Side-chain substitutions in a minibinder against a phosphatase domain

The target was a phosphotyrosine protein phosphatase I domain-containing protein from Chloroflexota.

Target sequence: MKNRIIFVCVHNAGRSQMAKAFFNSLISKKSKWYAESAGTQPSESLNPIVVEAMNELSIDISAEKPRALNFNTLTGTDRLISMGCNIQESCPINLRNDIEDWELEDPKNQDIQKVREIRDIIKIKVENLIEELSITN

Starting binder sequence: SREERRAKRRIERLVERYQESGDPRDREEAQRAARRVLARLEALPFDKRGPFYFHFIILMNYLLRKARERERAQ

Here is the predicted structure of the unmutated complex.
């Protein structure tokens, strides 16, 4: 049986795709954990600057397609992580201590240097998450 | 919209009631309210779902997680 994390952003064309790709590439093959990603308002296609930035690290996400988040996604998810709900989709205040939100900048309309910065932050956060999961089993 | 903001406040209050009581009936009431709003919004095109769609998703995820935790404690 597998344990599922879902990374969520608005478009599922940048941040959540990078988080998914890093998680699945770095997680131990022995782990029951795997990642999926989704968007609340999925784009038609991936952010091409994000694809380029991931290729620089030898991670090819070009075959991925943005996909929609919906209620049925929640019933199969062990952990949900928001890439940033403080922009348009305000976080519930009364759940602040129960929400996993990474507060990442949106790579949309940003140049490659900025996208690399966002990418590198996501990689670190994914590495920390994987360490957390290995400790708490 | 004003309707979405009212729904947001109503569901937040229901969740707060559950957080205070620990009563699964309060959790179920909050779940029903959030599910009705999500069903309505999910019938719309993505760009018409408004600024609070993800807010309702997060609230529902919390409630479902609490339901699973209670079942496992049996």
């Amino acid at each position: 049986m597998k344990n599922r994390i879902i990374f969520v952003c608005v478009h599922n064309a940048g941040r959540s795709q990078m988080a998914k790709a890093f998680f699945n590439s770095l997680i131990s093959k022995k782990s029951k954990w795997y990642a999926e990603s989704a968007g609340t308002q999925p784009s038609e296609s991936l952010n091409p600057i994000v694809v380029e930035a991931m290729n620089e690290l030898s991670i090819d996400i070009s075959a991925e397609k943005p996909r929609a988040l919906n209620f049925n996604t929640l019933t199969g998810t062990d952990r949900l992580i928001s890439m940033g709900c403080n922009i348009q989709e305000s976080c519930p205040i009364n759940l602040r201590n129960d929400i996993e939100d990474w507060e990442l900048e949106d790579p949309k309309n940003q140049d490659i240097q900025k996208v690399r910065e966002i990418r590198d932050i996501i990689k670190i956060k994914v590495e920390n998450l994987i360490e957390e999961l290995s400790i708490t089993n | 919209s004003r309707e979405e903001r009212r729904a947001k406040r109503r569901i937040e209050r229901l969740v707060e009631r559950y957080q205070e009581s620990g009563d699964p009936r309060d959790r179920e009431e909050a779940q029903r309210a959030a599910r009705r709003v999500l069903a309505r919004l999910e019938a719309l095109p993505f760009d018409k779902r408004g600024p609070f769609y993800f807010h309702f998703i997060i609230l529902m995820n919390y409630l479902l997680r609490k339901a699973r935790e209670r079942e496992r404690a049996q």

All structures and effects on binding described here were computed, not measured.

The first mutant changed binder Gln19 to Glu, Tyr53 to Phe, Ile57 to Val and Asn61 to Val. Gln19 and Tyr53 had hydrogen-bonded to the target backbone at Asn94 and Leu69, respectively. Ile57 had rested on target Leu69 and Leu74, and Asn61 on Leu80. The predicted consequence was impaired binding. The valines kept their partners, but both hydrogen bonds disappeared, a possible cause of the loss. The starting sequence remained the working design.

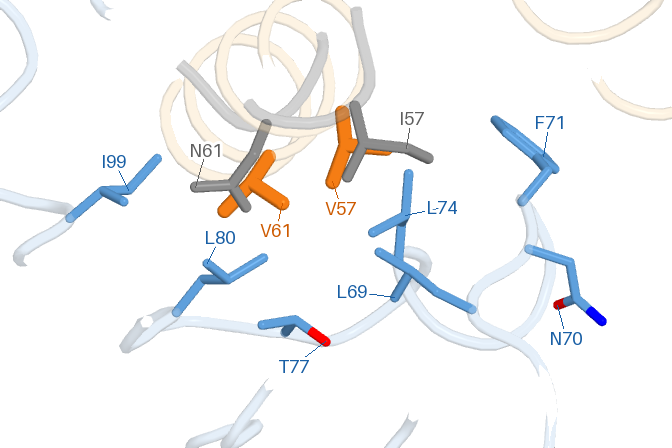
Ile57 to Val and Asn61 to Val near target Leu69, Leu74 and Leu80, with old side chains gray, new ones orange and target residues blue. The close-ups each come from a single predicted structure, whose polar contacts are dashed; some don't hold up in repeat predictions, and the text doesn't count them.

Next came Glu42 to Leu in the binder's second helix and Arg68 to Lys in its third. These residues had hydrogen-bonded to the target backbone at Phe71 and Thr77, respectively. The modelled interaction was greatly weakened, and no reliable bound arrangement emerged. Leucine's side chain cannot form hydrogen bonds, which may have mattered.

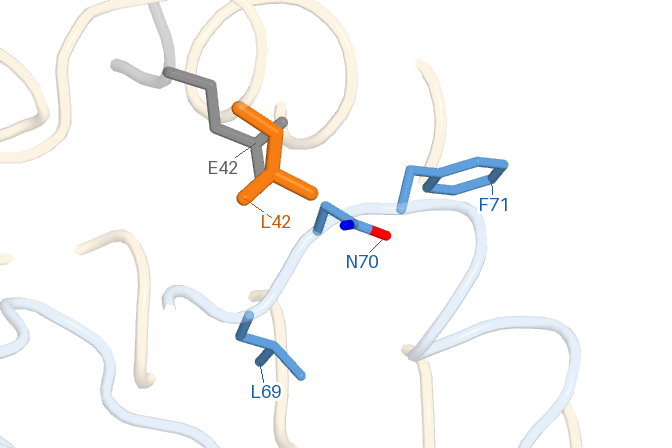
Glu42 to Leu beside target Leu69, Asn70 and Phe71.

Another mutant paired Ile57 to Val with Asn61 to Arg, where the third helix met target Leu69, Leu74 and Leu80. Next to the working design, it was predicted to bind far worse and could not be placed with confidence. A charged arginine may have been poorly accommodated among these leucines.

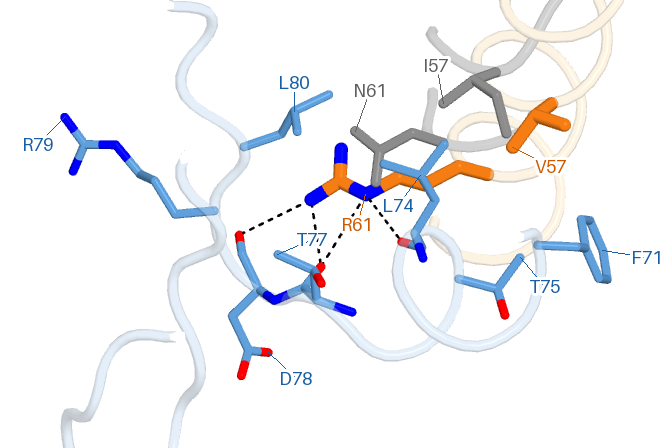
Asn61 to Arg and Ile57 to Val near target Leu74, Arg79 and Leu80.

Pro51 to Ser was then combined with Tyr62 to Glu. The proline, in a binder loop, had grazed target Gln88 and Glu89, while the tyrosine lay against Leu95 and Asp98. Computed binding strength shrank sharply, leaving the complex uncertain. Glutamate could have repelled target Asp98, and serine could have loosened the loop.

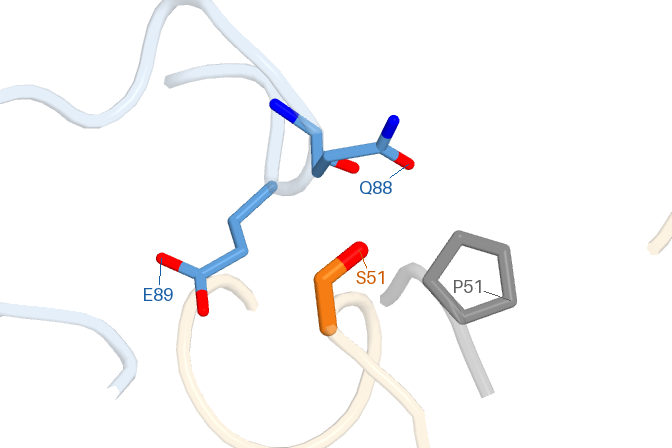
Pro51 to Ser, overlaid on the earlier design's pose, near target Gln88 and Glu89.

The following mutant carried Leu38 to His, Glu42 to Asp, Phe54 to Asn and Leu64 to Ile. Leu38 and Glu42 had adjoined target Phe71, and Leu64 had touched Leu74. Phe54, in the third helix, had nestled among target Val8, Thr40, Leu69, Ser82 and Cys85. These substitutions probably left the binder holding far less tightly, as the prediction gave no dependable complex. A small polar asparagine would fill the ring's largely nonpolar site poorly.

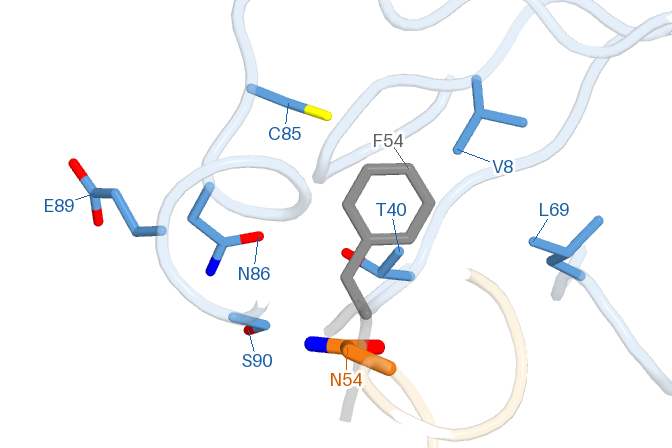
Phe54 to Asn among target Val8, Thr40, Leu69 and Cys85.

The binder was next changed by Arg35 to Asp, Leu38 to Met and Glu42 to Ser, all facing target Phe71, and by Phe54 to Tyr near target Val8. Severe impairment was predicted, again without a trustworthy bound structure. The site at 54 may have lacked room for a hydroxyl, although the second-helix substitutions could equally have been responsible.

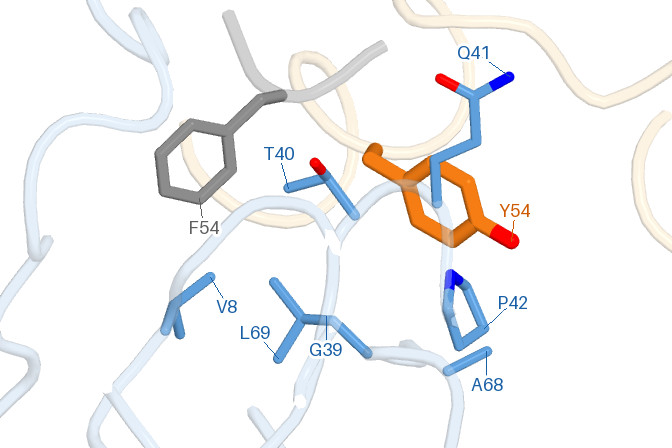
Phe54 to Tyr near target Val8, Thr40 and Leu69.

His55 to Tyr and Asn61 to Phe both lay in the third helix. His55 had hydrogen-bonded to the backbone of target Ser90 and touched Pro92, while Asn61 met Leu80. The modelled interaction was strengthened. Tyr55 gave up the hydrogen bond but lay along the target loop from Ser90 to Pro92, and Phe61 spread from Thr77 to Leu80. The larger side chains probably buried more surface. This mutant became the working design.

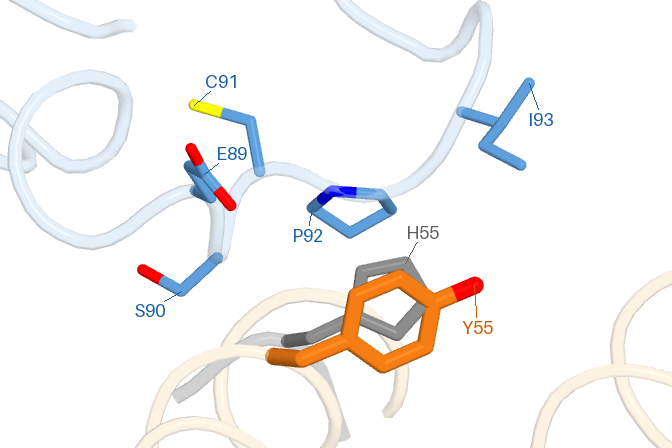
His55 to Tyr against target Ser90, Cys91 and Pro92.

On that background, Arg35 to Tyr, beside target Phe71, accompanied Ile57 to Val, on Leu69 and Leu74. The mutant was predicted to bind worse than the working design. Both positions kept their partners, so the contacts offered little explanation, though valine may have filled the space less completely.

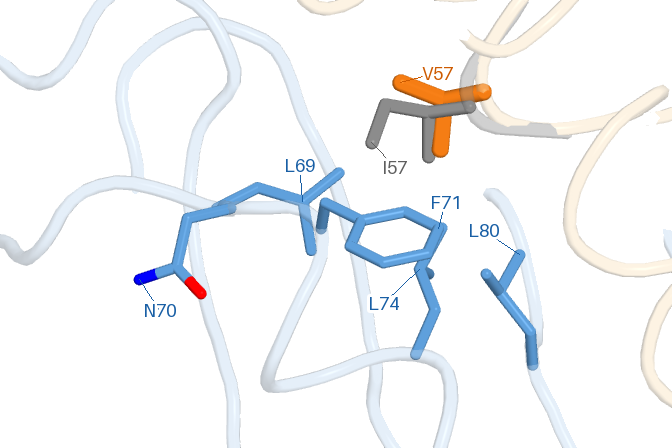
Ile57 to Val near target Leu69 and Leu74.

Pro51 to Tyr, Phe54 to His, Tyr55 to Val and Ile58 to Tyr came together. Pro51 had brushed target Ser90, Phe54 had occupied the Val8 site, Tyr55 had covered Ser90 to Pro92, and Ile58 had met Cys85, Pro92 and Ile99. Predicted binding strength fell steeply. Tyr51, His54 and Tyr58 formed hydrogen bonds to target Glu89, Thr40 and Ser82, respectively, but His54 lost Val8 and Val55 lost Cys91 and Pro92. The polar gains apparently did not repay the lost packing.

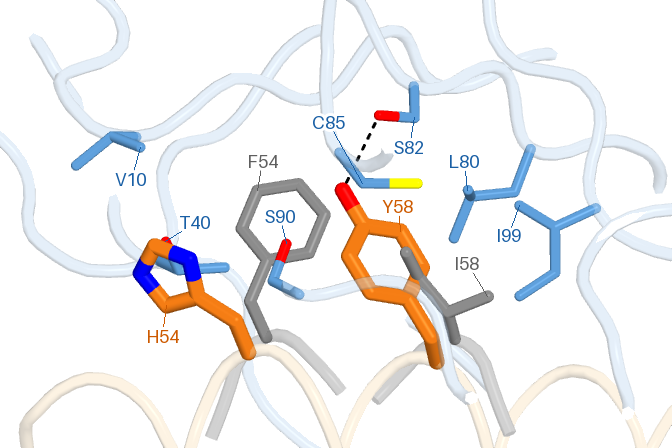
Phe54 to His and Ile58 to Tyr near target Thr40, Ser82 and Ile99.

Lys8 to Leu altered a first-helix residue with no lasting target contact, and Phe46 to Tyr a loop residue lying on target Gln41, Pro42 and Ala68. The pair was expected to leave the binder holding less tightly. Tyr46 kept the same partners and Leu8 found none. Binder Phe54 and Ile58 lost some packing, but the cause was unclear.

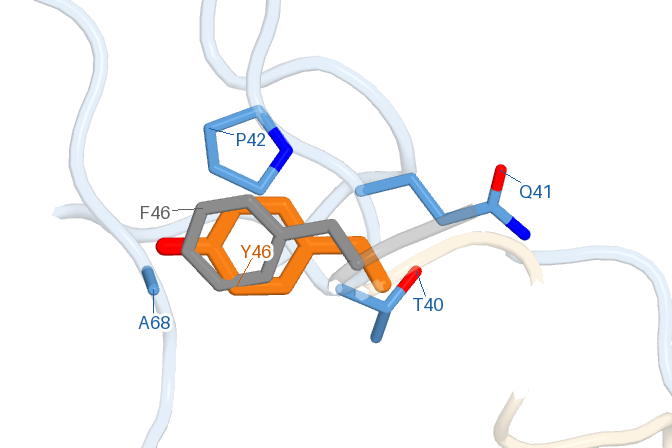
Phe46 to Tyr beside target Gln41, Pro42 and Ala68.

The third helix then received Phe54 to Gly, Tyr55 to His, Ile58 to Ala and Arg70 to Ala. The first three had spanned the target from Val8 to Pro92 and Ile99, whereas binder Arg70 had no steady partner. A large impairment of binding was predicted. The binder shifted, Gly54 and Ala58 scarcely reached the target, and His55 regained its hydrogen bond to Ser90 without touching Pro92. Removing so much nonpolar bulk probably hollowed out the interface.

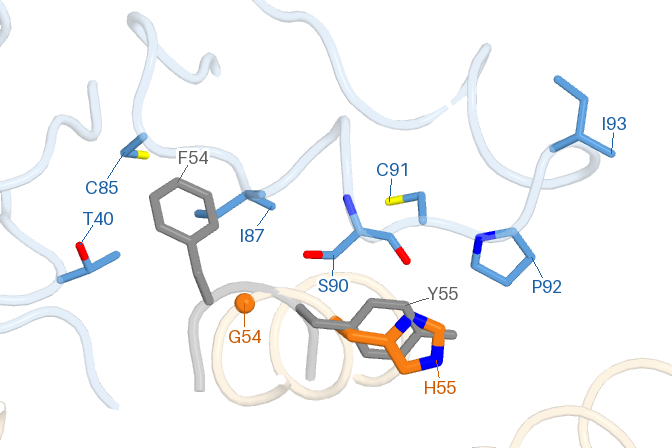
Phe54 to Gly and Tyr55 to His near target Ile87, Ser90 and Pro92.

Ile58 to Val and Tyr62 to Ala changed residues that had touched target Cys85, Pro92 and Ile99, and Leu95 and Asp98, respectively. The computed interaction was weakened. Val58 retained only Ile99 and Ala62 only Leu95, suggesting that the shorter side chains lacked reach.

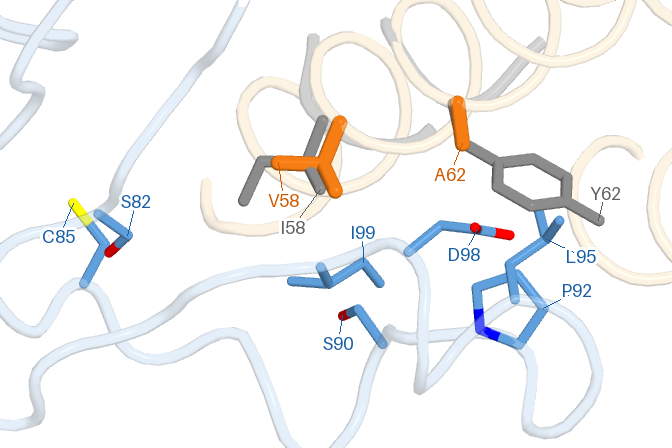
Ile58 to Val and Tyr62 to Ala near target Pro92, Leu95, Asp98 and Ile99.

Ile57 to Met was paired with Arg68 to Lys. The isoleucine had rested on target Leu69 and Leu74, and the arginine had bonded to the Thr77 backbone. Compared with the working design, the mutant was predicted to bind better. Met57 kept both leucines and reached target Asn70, while Lys68 formed a salt bridge with Asp78. Either could have helped, and the result suggested that Glu42 to Leu had driven the earlier loss involving Lys68. Both substitutions were carried forward.

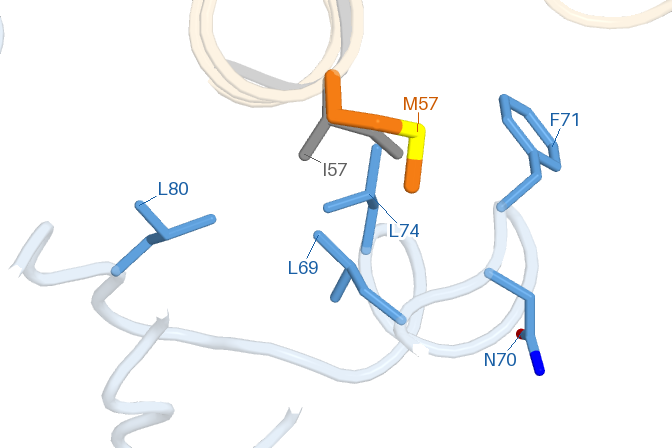
Ile57 to Met against target Leu69, Asn70 and Leu74.

The next mutant combined Glu12 to Asp, Tyr53 to Phe, Ile58 to Leu and Leu59 to Tyr. Glu12 had skimmed target Asn94, and Tyr53 had touched Thr40 and bonded to the Leu69 backbone. Ile58 had met target Leu80, Pro92 and Ile99, and Leu59 had met Pro92 and Leu95. Predicted binding strength grew. Tyr59 kept its predecessor's packing and added a hydrogen bond to target Asn94, a plausible source of the gain. Asp12 remained peripheral, Leu58 lost Leu80, and Phe53 gave up the backbone bond, which therefore seemed dispensable. All four entered the working design.

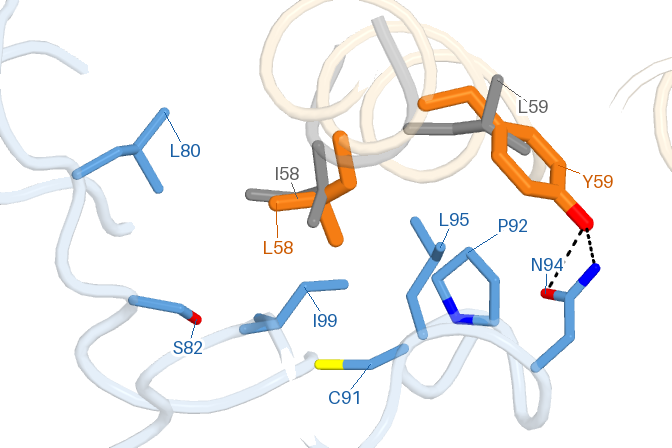
Ile58 to Leu and Leu59 to Tyr near target Pro92, Asn94, Leu95 and Ile99.

Arg35 to Gln, Phe52 to Tyr, Phe53 to Trp and Tyr55 to Glu followed. Arg35 had touched target Phe71, Phe52 nothing consistently, Phe53 Thr40, and Tyr55 Cys91 and Pro92. The mutant was expected to bind less tightly. These contacts survived, and Trp53 added target Leu69, so the reason was uncertain. Glutamate may have suited the Pro92 surface less well than a ring.

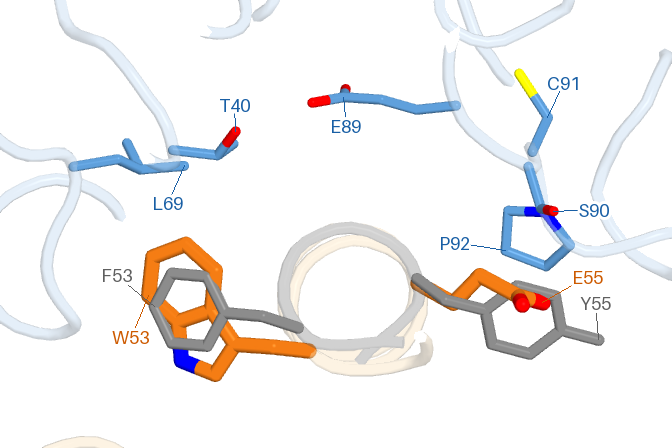
Tyr55 to Glu and Phe53 to Trp near target Thr40, Leu69 and Pro92.

The binder was also changed by Met57 to Ile and Phe61 to His. Met57 had touched target Leu69, Asn70 and Leu74, and Phe61 had covered Leu74, Thr77, Arg79 and Leu80. The predicted result was impairment. Ile57 lost Asn70 and His61 kept only Leu80, consistent with a preference for extended nonpolar side chains here.

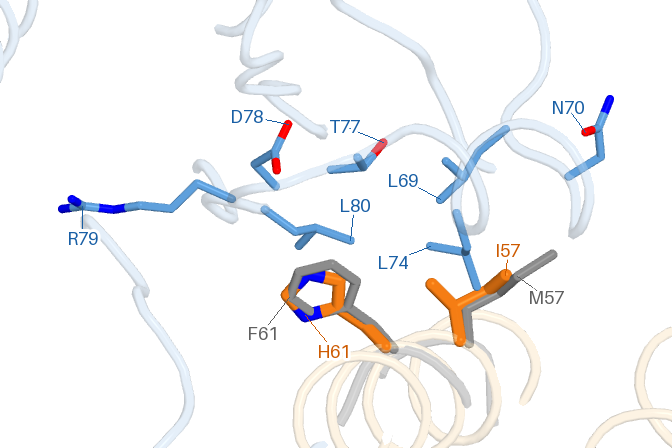
Phe61 to His and Met57 to Ile near target Asn70, Leu74 and Leu80.

The best design was thus the working design carrying Asp12, Phe53, Tyr55, Met57, Leu58, Tyr59, Phe61 and Lys68. It was predicted to bind far better than the starting binder, with a confidently modelled interface.

Final binder sequence: SREERRAKRRIDRLVERYQESGDPRDREEAQRAARRVLARLEALPFDKRGPFFFYFMLYMFYLLRKAKERERAQ

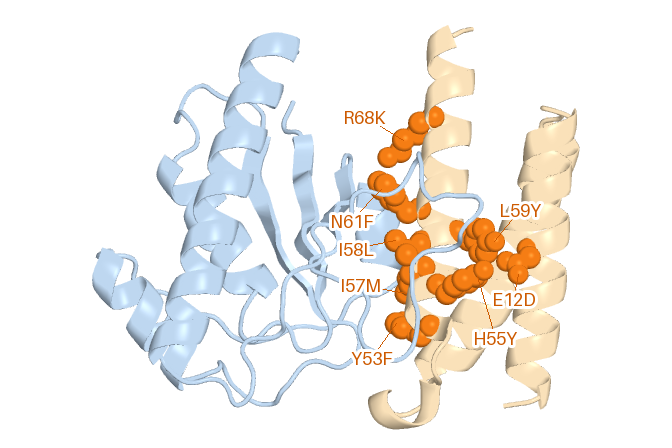
The final complex, with the target pale blue, the binder pale orange and side chains that differ from the start as orange spheres.

For this target, the predictions favored a third helix rich in large nonpolar and aromatic side chains, although no substitution was tested alone. They favored binder Phe54 against target Val8 and Leu69, methionine at 57 and phenylalanine at 61 around target Leu74, and leucine or isoleucine at 58 against target Pro92 and Ile99. Tyrosines at 55, 59 and 62 suited the target stretch from Cys91 to Asp98, where a hydrogen bond could supplement packing. At the margins, the favored designs retained binder Phe46 on target Pro42, Glu42 bonded to the target Phe71 backbone, and Arg65 paired with target Asp98. The predictions argued against replacing binder Phe54 or Glu42, shrinking 57, 58 or 62, placing charges at 55, 61 or 62, and trading broad nonpolar contact for hydrogen bonds.